# A nanobody against an archaeal HicB-like antitoxin domain

## The covered surface

The binder covered a patch where the target's β-strands lay beside a helical stretch, offering exposed backbone, hydrophobic side chains and several glutamates. The target was an archaeal HicB-like antitoxin domain-containing protein, and the binder a 124-residue nanobody. All structures and outcomes here were predicted by computer, and none was checked by experiment.

Target sequence: MELQLTAVLRKEDVGGYSSVCPELEVASQGETVDEAIENLKEATELYLEGAKELGVLNEKLSEAGIEIKEGCVRKSPVLTTPIHAVMPA

Starting nanobody: QVQLQQSGGGLVQAGGSLRLSCAASGRTGVYNGMGWFRQAPGKEREFVGGIRYSSGSTTYADSVRGRFTISRDDAKATVYLQMNSLKPEDTAVYYCATTPTLSWEDPGLLGSIWGQGTQVTVSS

Backbone model:
């Protein structure tokens, strides 16, 4: 069973990238975009494995707004859209 | 897999200083930070401070701000906790941990890898 989640990346001033999965609040990093994504996948899988071993997996998925029905995973509840904001004077 | 090996610690008089080390081996880049935690006898484990690898930013608990400093030696894959102006209430077992979570405040820090712990005792 495959879970579809969101990766948000930020290029850091000192080089490299940070990566975050907002649904689960998992964070990773990498030297390149591809590495930051792959590391985030691994960090997310380790988080989910830990939650399963501690018996809190369903709780954490529910808190993230992720539903599983009859072995099927629903899409992530995270939506992204640009906004326009006025800079202060 | 990641392993964390702690060193440093011991007994020191109030006002003294100690430096703790946390050396990482294995796939250390998967997580984006290292945190320091401590647990005094009969108390809950509490956050002391942390560093984010990608940004280099540090965060400290109010009780240690200005006295403790976290630094990193990338060549040795080691994070340090410099503890100055130590007080008896700093007495605790200190742990380093690397964690996948964005926040240091997640109880248990799911998916975290912990060091073995080191005792710090500050005498009056």
């Amino acid at each position: 069973m495959e879970l579809q989640l969101t990766a948000v990346l930020r290029k850091e001033d000192v080089g490299g990238y940070s990566s975050v999965c907002p649904e689960l609040e998992v964070a990773s990093q990498g030297e390149t975009v591809d590495e930051a994504i792959e590391n985030l996948k691994e960090a997310t899988e380790l988080y989910l494995e830990g939650a399963k071993e501690l018996g809190v997996l369903n709780e954490k998925l529910s808190e993230a707004g992720i539903e599983i029905k009859e072995g099927c995973v629903r899409k992530s509840p995270v939506l992204t859209t640009p906004i326009h904001a006025v800079m202060p004077a | 897999q990641v392993q964390l090996q702690q060193s440093g610690g011991g007994l020191v008089q109030a006002g003294g200083s100690l430096r703790l080390s946390c050396a990482a081996s294995g796939r250390t880049g998967v997580y984006n930070g290292m945190g320091w935690f401590r647990q005094a006898p009969g108390k809950e484990r509490e956050f002391v401070g942390g560093i984010r690898y990608s940004s280099g930013s540090t965060t400290y608990a109010d009780s240690v701000r200005g006295r403790f400093t976290i630094s990193r030696d990338d060549a040795k894959a080691t994070v340090y906790l410099q503890m100055n102006s130590l007080k008896p209430e700093d007495t605790a077992v200190y742990y380093c941990a690397t964690t996948p979570t964005l926040s240091w405040e997640d109880p248990g820090l799911l998916g975290s890898i912990w060091g073995q712990g080191t005792q710090v005792t500050v005498s009056s």

Residues are numbered sequentially along each chain, not by an antibody scheme. Initially, the binder's CDR1 loop bridged the target's strand at A27–Q29 and its helix at E42–L46, while CDR2 rested on target E12 and S18. CDR3 formed backbone hydrogen bonds with target E25 and A27 and reached along the helix. Each variant was made from, and compared with, the incumbent, the best design so far.

## CDR1 and CDR3 along the helix

V30I, in CDR1, ranked about level with the starting design, which remained the incumbent. Both side chains packed against target E42, and the backbone hydrogen bond to target S28 survived. Isoleucine traded target A43 for L46, apparently an even exchange.

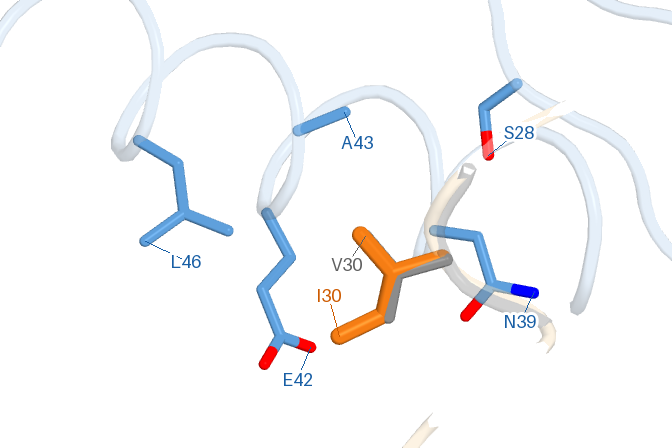
V30I near target S28, E42, A43 and L46, with the old side chain gray, the new one orange and target residues blue. Each close-up shows one of several predicted models, with close polar atoms joined by dashes; the discussion ignores those that don't recur across predictions.

Y31L was predicted to impair binding. The binder's tyrosine had lain against target A43 and L46, whereas the leucine variant could not be placed reliably. Hydrophobicity alone may not replace a broad aromatic ring.

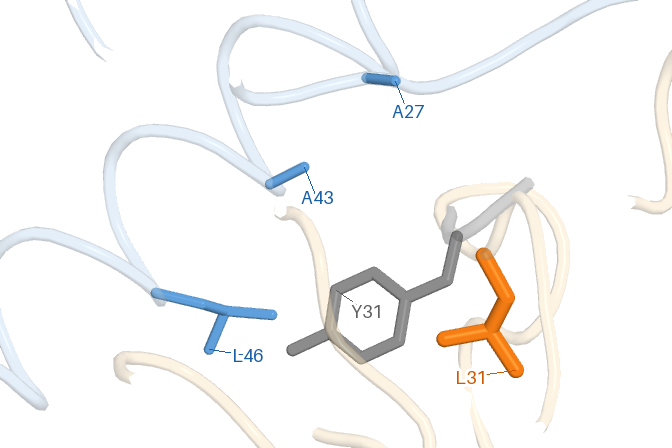
Y31L beside target A27, A43 and L46.

With Y31K, the modelled interaction became much weaker. Again no dependable pose emerged, but a flexible, charged lysine would plausibly suit the nonpolar target A43 and L46 even less than leucine.

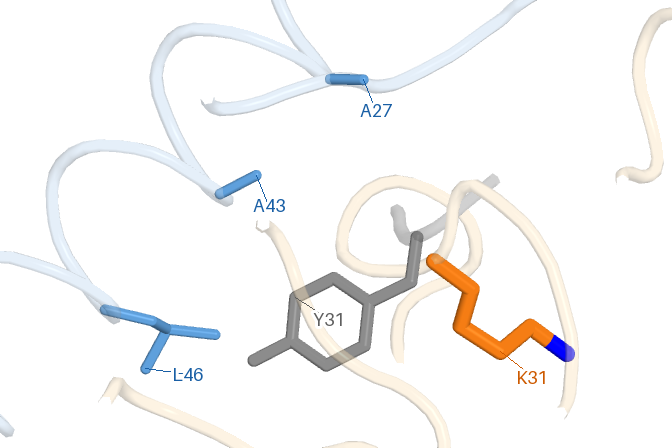
Y31K beside target A27, A43 and L46.

L109G, in CDR3, was predicted to improve binding and became the incumbent. Leucine had made no consistent contact, and glycine only grazed target G50 and L54. So little contact hardly explains the gain; perhaps glycine let the loop settle more comfortably against the helix.

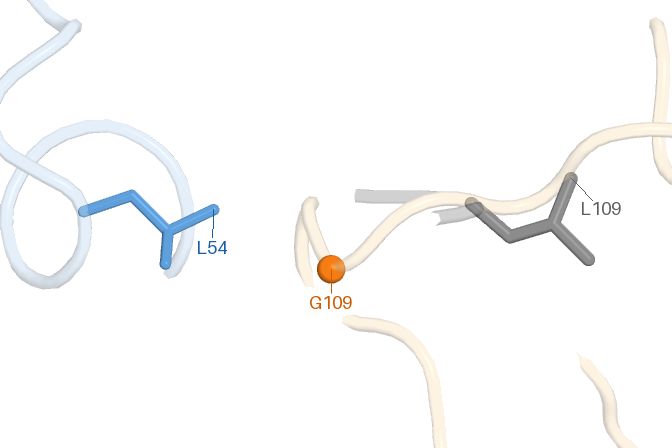
L109G near target L54, with the old binder overlaid on the new pose.

## The strand face and surrounding loops

N32S, in CDR1, ranked worse. Asparagine had hydrogen-bonded to the backbone of target S28 and packed against S28 and Q29. Serine touched target A27 and S28 but lacked that bond, perhaps because it was too short.

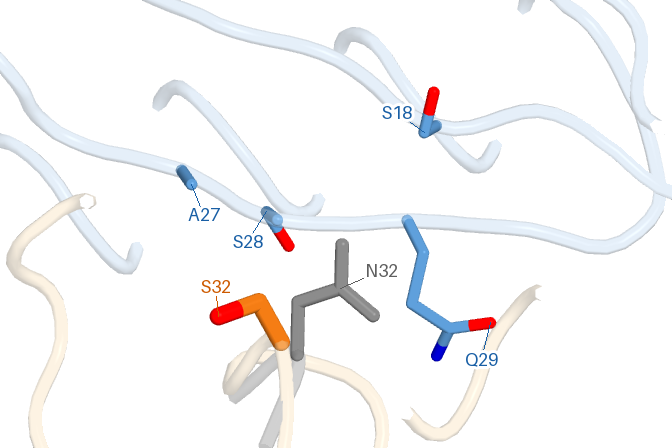
N32S among target S18, A27, S28 and Q29.

The CDR2 edit S54G was predicted to diminish binding. Serine had nestled against target E12 and S18, and the glycine variant had no trustworthy pose. Removing the side chain may have sacrificed that fit and loosened the loop.

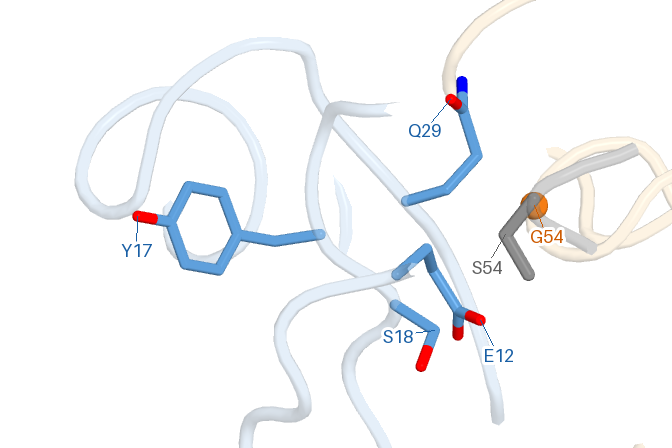
S54G near target E12, Y17, S18 and Q29.

Y31K, now on the L109G background, was again predicted to be severely damaging, with no reliable pose. In this incumbent the tyrosine only brushed target Q29 and L46, so its direct contacts did not account for the penalty. The ring may also have supported the shape of CDR1.

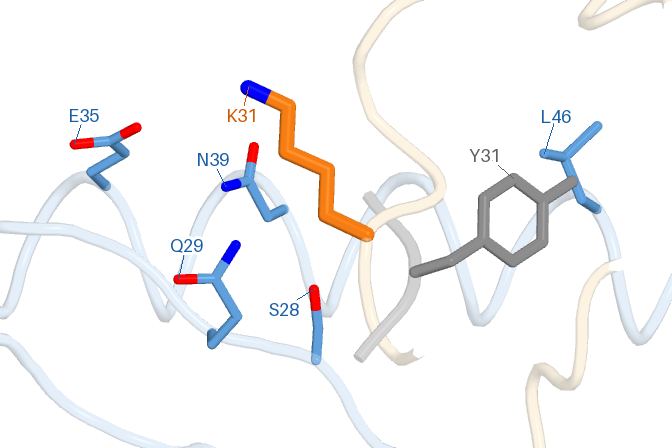
Y31K with target S28, Q29, E35, N39 and L46.

G108D, in CDR3, weakened the modelled interaction. Neither residue touched the target consistently, leaving the contacts uninformative. Glycine can adopt backbone angles that are costly for other residues, and the loop may have relied on this.

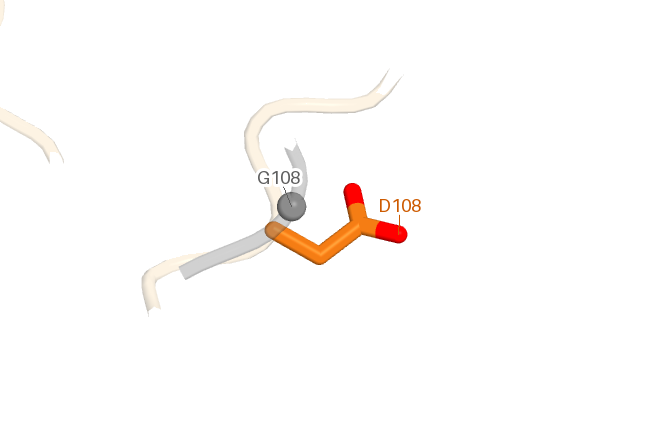
G108D, with no target residue near enough to be drawn.

N32Y ranked below the incumbent. Like serine, tyrosine packed against target A27 and S28 without asparagine's hydrogen bond. CDR2 contacts changed too: binder R52 gained a salt bridge to target E12 but approached the like-charged target R10, binder Y53 met target Q29, and binder S54 left target S18. Both substitutions at position 32 suggested that the amide's bond to the strand mattered.

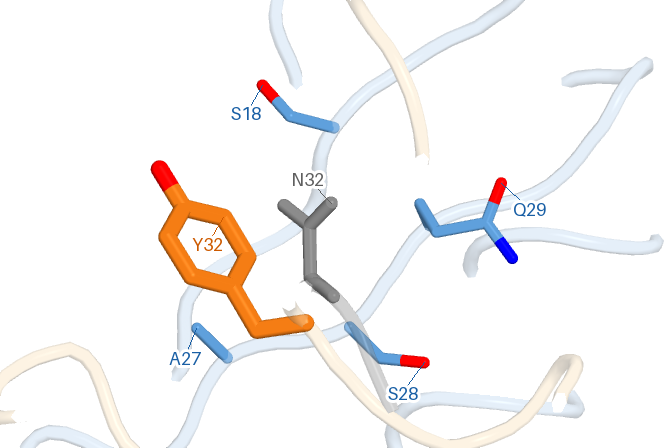
N32Y among target S18, A27, S28 and Q29.

## CDR1 beside target N39 and E42

R27V was predicted to impair binding. The binder's arginine had hydrogen-bonded to target N39 and both packed against and formed a salt bridge with target E42. Valine can make neither polar interaction, and the variant's pose was uncertain.

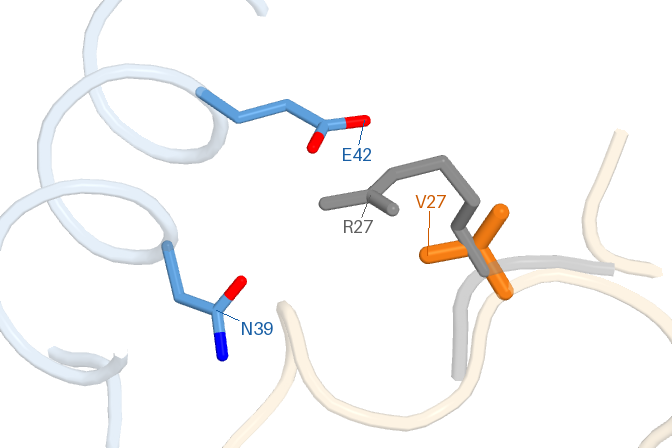
R27V beside target N39 and E42.

R27N also ranked worse and lacked a dependable pose. Asparagine can form hydrogen bonds but is short and neutral, so arginine's reach and positive charge probably counted for more than polarity alone.

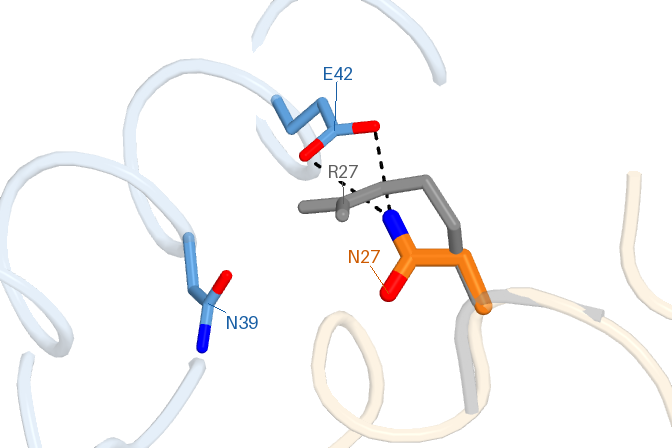
R27N beside target N39 and E42.

V30I, repeated with L109G present, was predicted to diminish binding. Valine had retained its backbone bond to target S28 and its packing on E42 and A43, but isoleucine now yielded no reliable pose. An edit tolerated on one background need not be tolerated on another.

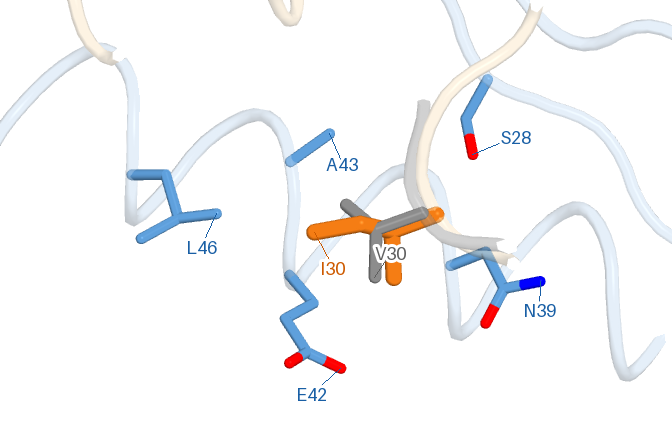
V30I near target S28, N39, E42, A43 and L46.

## CDR3 and CDR2 across helix and strands

G111S, in CDR3, made the modelled interaction weaker. Glycine had skimmed target L46 and G50; serine packed on L46 and hydrogen-bonded to its backbone. However, binder P100 lost contact with target A43, suggesting that the new bond came at a cost to neighbouring packing.

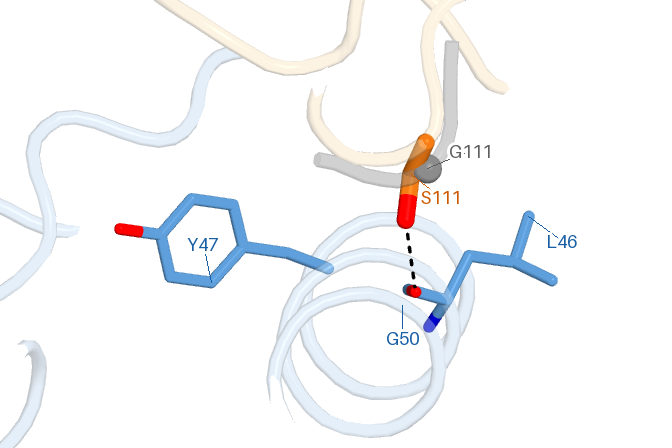
G111S against target L46, Y47 and G50.

S55H, in CDR2, was predicted to be damaging. Serine and histidine each made only glancing contact with target E12. The larger ring gained nothing visible, and the contacts left the decline unexplained.

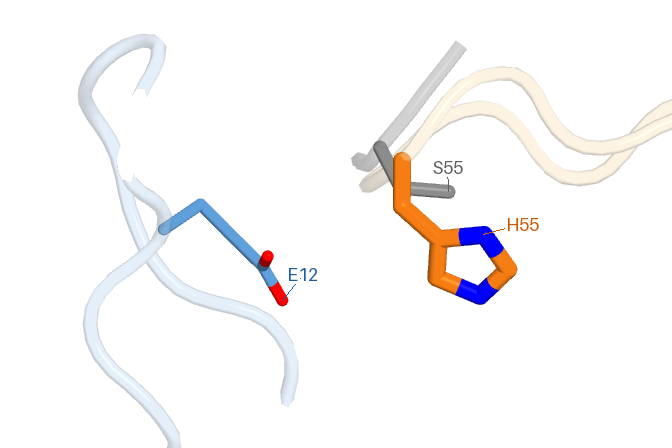
S55H near target E12.

P100V, in CDR3, was predicted to boost binding greatly and joined L109G in the new incumbent. Valine kept proline's backbone hydrogen bond with target A27 and its packing on A43, though not on Y47. Binder N32 moved its hydrogen bond from the backbone of target S28 to that of A27, and exchanged packing on Q29 for A27. Binder S54 picked up target Q29.

Valine favors extended strand conformations and, unlike proline, has a backbone NH. It may therefore have paired better with the target's strand while letting the other loops reseat.

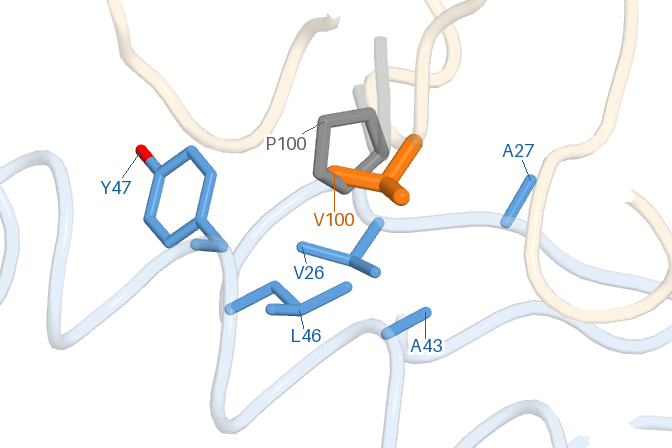
P100V with target V26, A27, A43, L46 and Y47.

G111M ranked far below this incumbent. Where glycine had lightly touched target L46, Y47 and G50, methionine packed on Y47 and G50, but binder Y31 lost target L46. The added bulk may have propped the binder away from the helix.

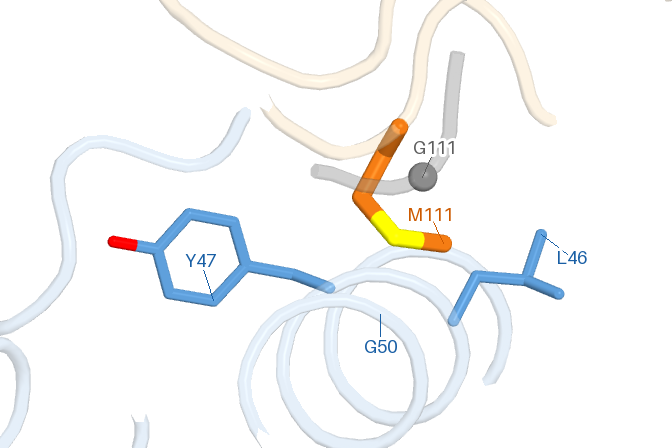
G111M against target L46, Y47 and G50.

S54E was predicted to impair binding. Serine had packed on target E12, S18 and Q29. Glutamate kept E12 and Q29 and exchanged S18 for G16 and Y17, but put its negative charge near target E31. Repulsion was a plausible cause, and together with S54G this suggested a site suited to a small, neutral side chain.

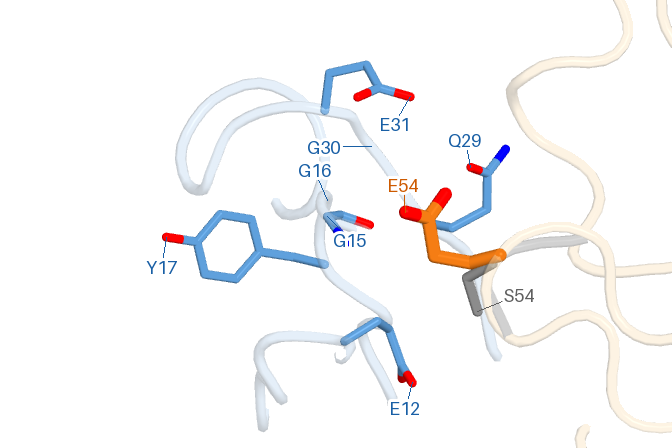
S54E among target E12, G16, Y17, Q29 and E31.

With G111R, the modelled interaction weakened. Arginine replaced glycine's light contacts with packing on target L46 and G50 and a salt bridge to target E53, yet binder Y31 again lost target L46. Every side chain tried at position 111 gained contacts locally while costing one elsewhere, which suggested there was little room.

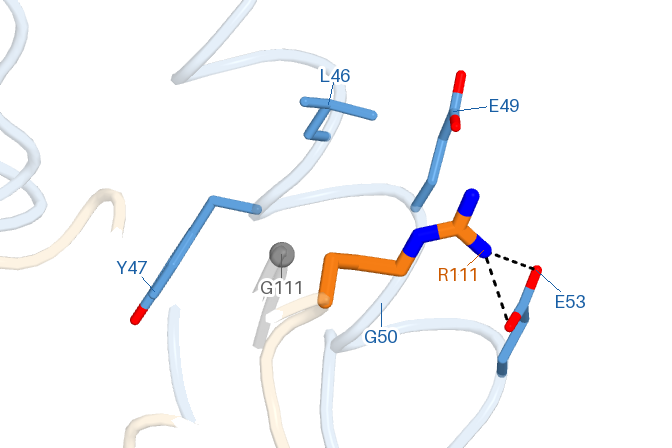
G111R near target L46, Y47, E49, G50 and E53.

G109S ranked worse. Glycine's faint contact with target G50 and L54 disappeared, and serine, like the original leucine, made no lasting contact. Glycine's flexibility or lack of bulk seemed the likeliest reason for its advantage over both.

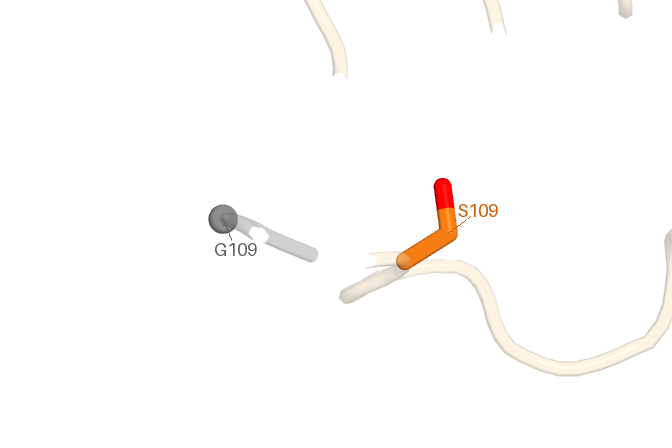
G109S, with the old binder overlaid on the new pose and no target residue near enough to be drawn.

## The assembled interface

The best design carried P100V/L109G. It ranked far better than the start, and its interface was predicted with confidence.

Final nanobody: QVQLQQSGGGLVQAGGSLRLSCAASGRTGVYNGMGWFRQAPGKEREFVGGIRYSSGSTTYADSVRGRFTISRDDAKATVYLQMNSLKPEDTAVYYCATTVTLSWEDPGGLGSIWGQGTQVTVSS

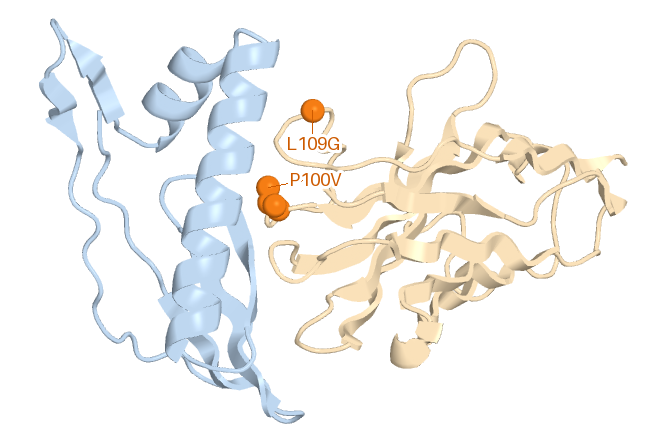
The final complex, with the target pale blue, the binder pale orange and the side chains that differ from the start as orange spheres.

On the target's strand, the predictions favored backbone pairing: binder V100 with target A27, L102 with E25, V30 with S28 and G29 with Q29. Valine suited binder position 100 much better than proline. The amide of binder N32 added a bond to the strand, and small, neutral S54 fitted against target E12, S18 and Q29.

On the helix, the models placed binder V30 and V100 against target A43, Y31 against L46, T101 against Y47, and L110 against Y47, A51 and L54. Binder L102 also packed on target V20. Positions 101, 102 and 110 were never varied, so their preferences remained unknown. The predictions favored keeping the aromatic Y31, valine at 30 and the long, positive R27, although that arginine's salt bridge to target E42 was not among the final model's contacts.

They also favored glycine at binder positions 108, 109 and 111. The changes they argued against were lysine at 31, an acid at 54, histidine at 55, and any of the side chains tried at 111, where new contacts came at the expense of existing packing.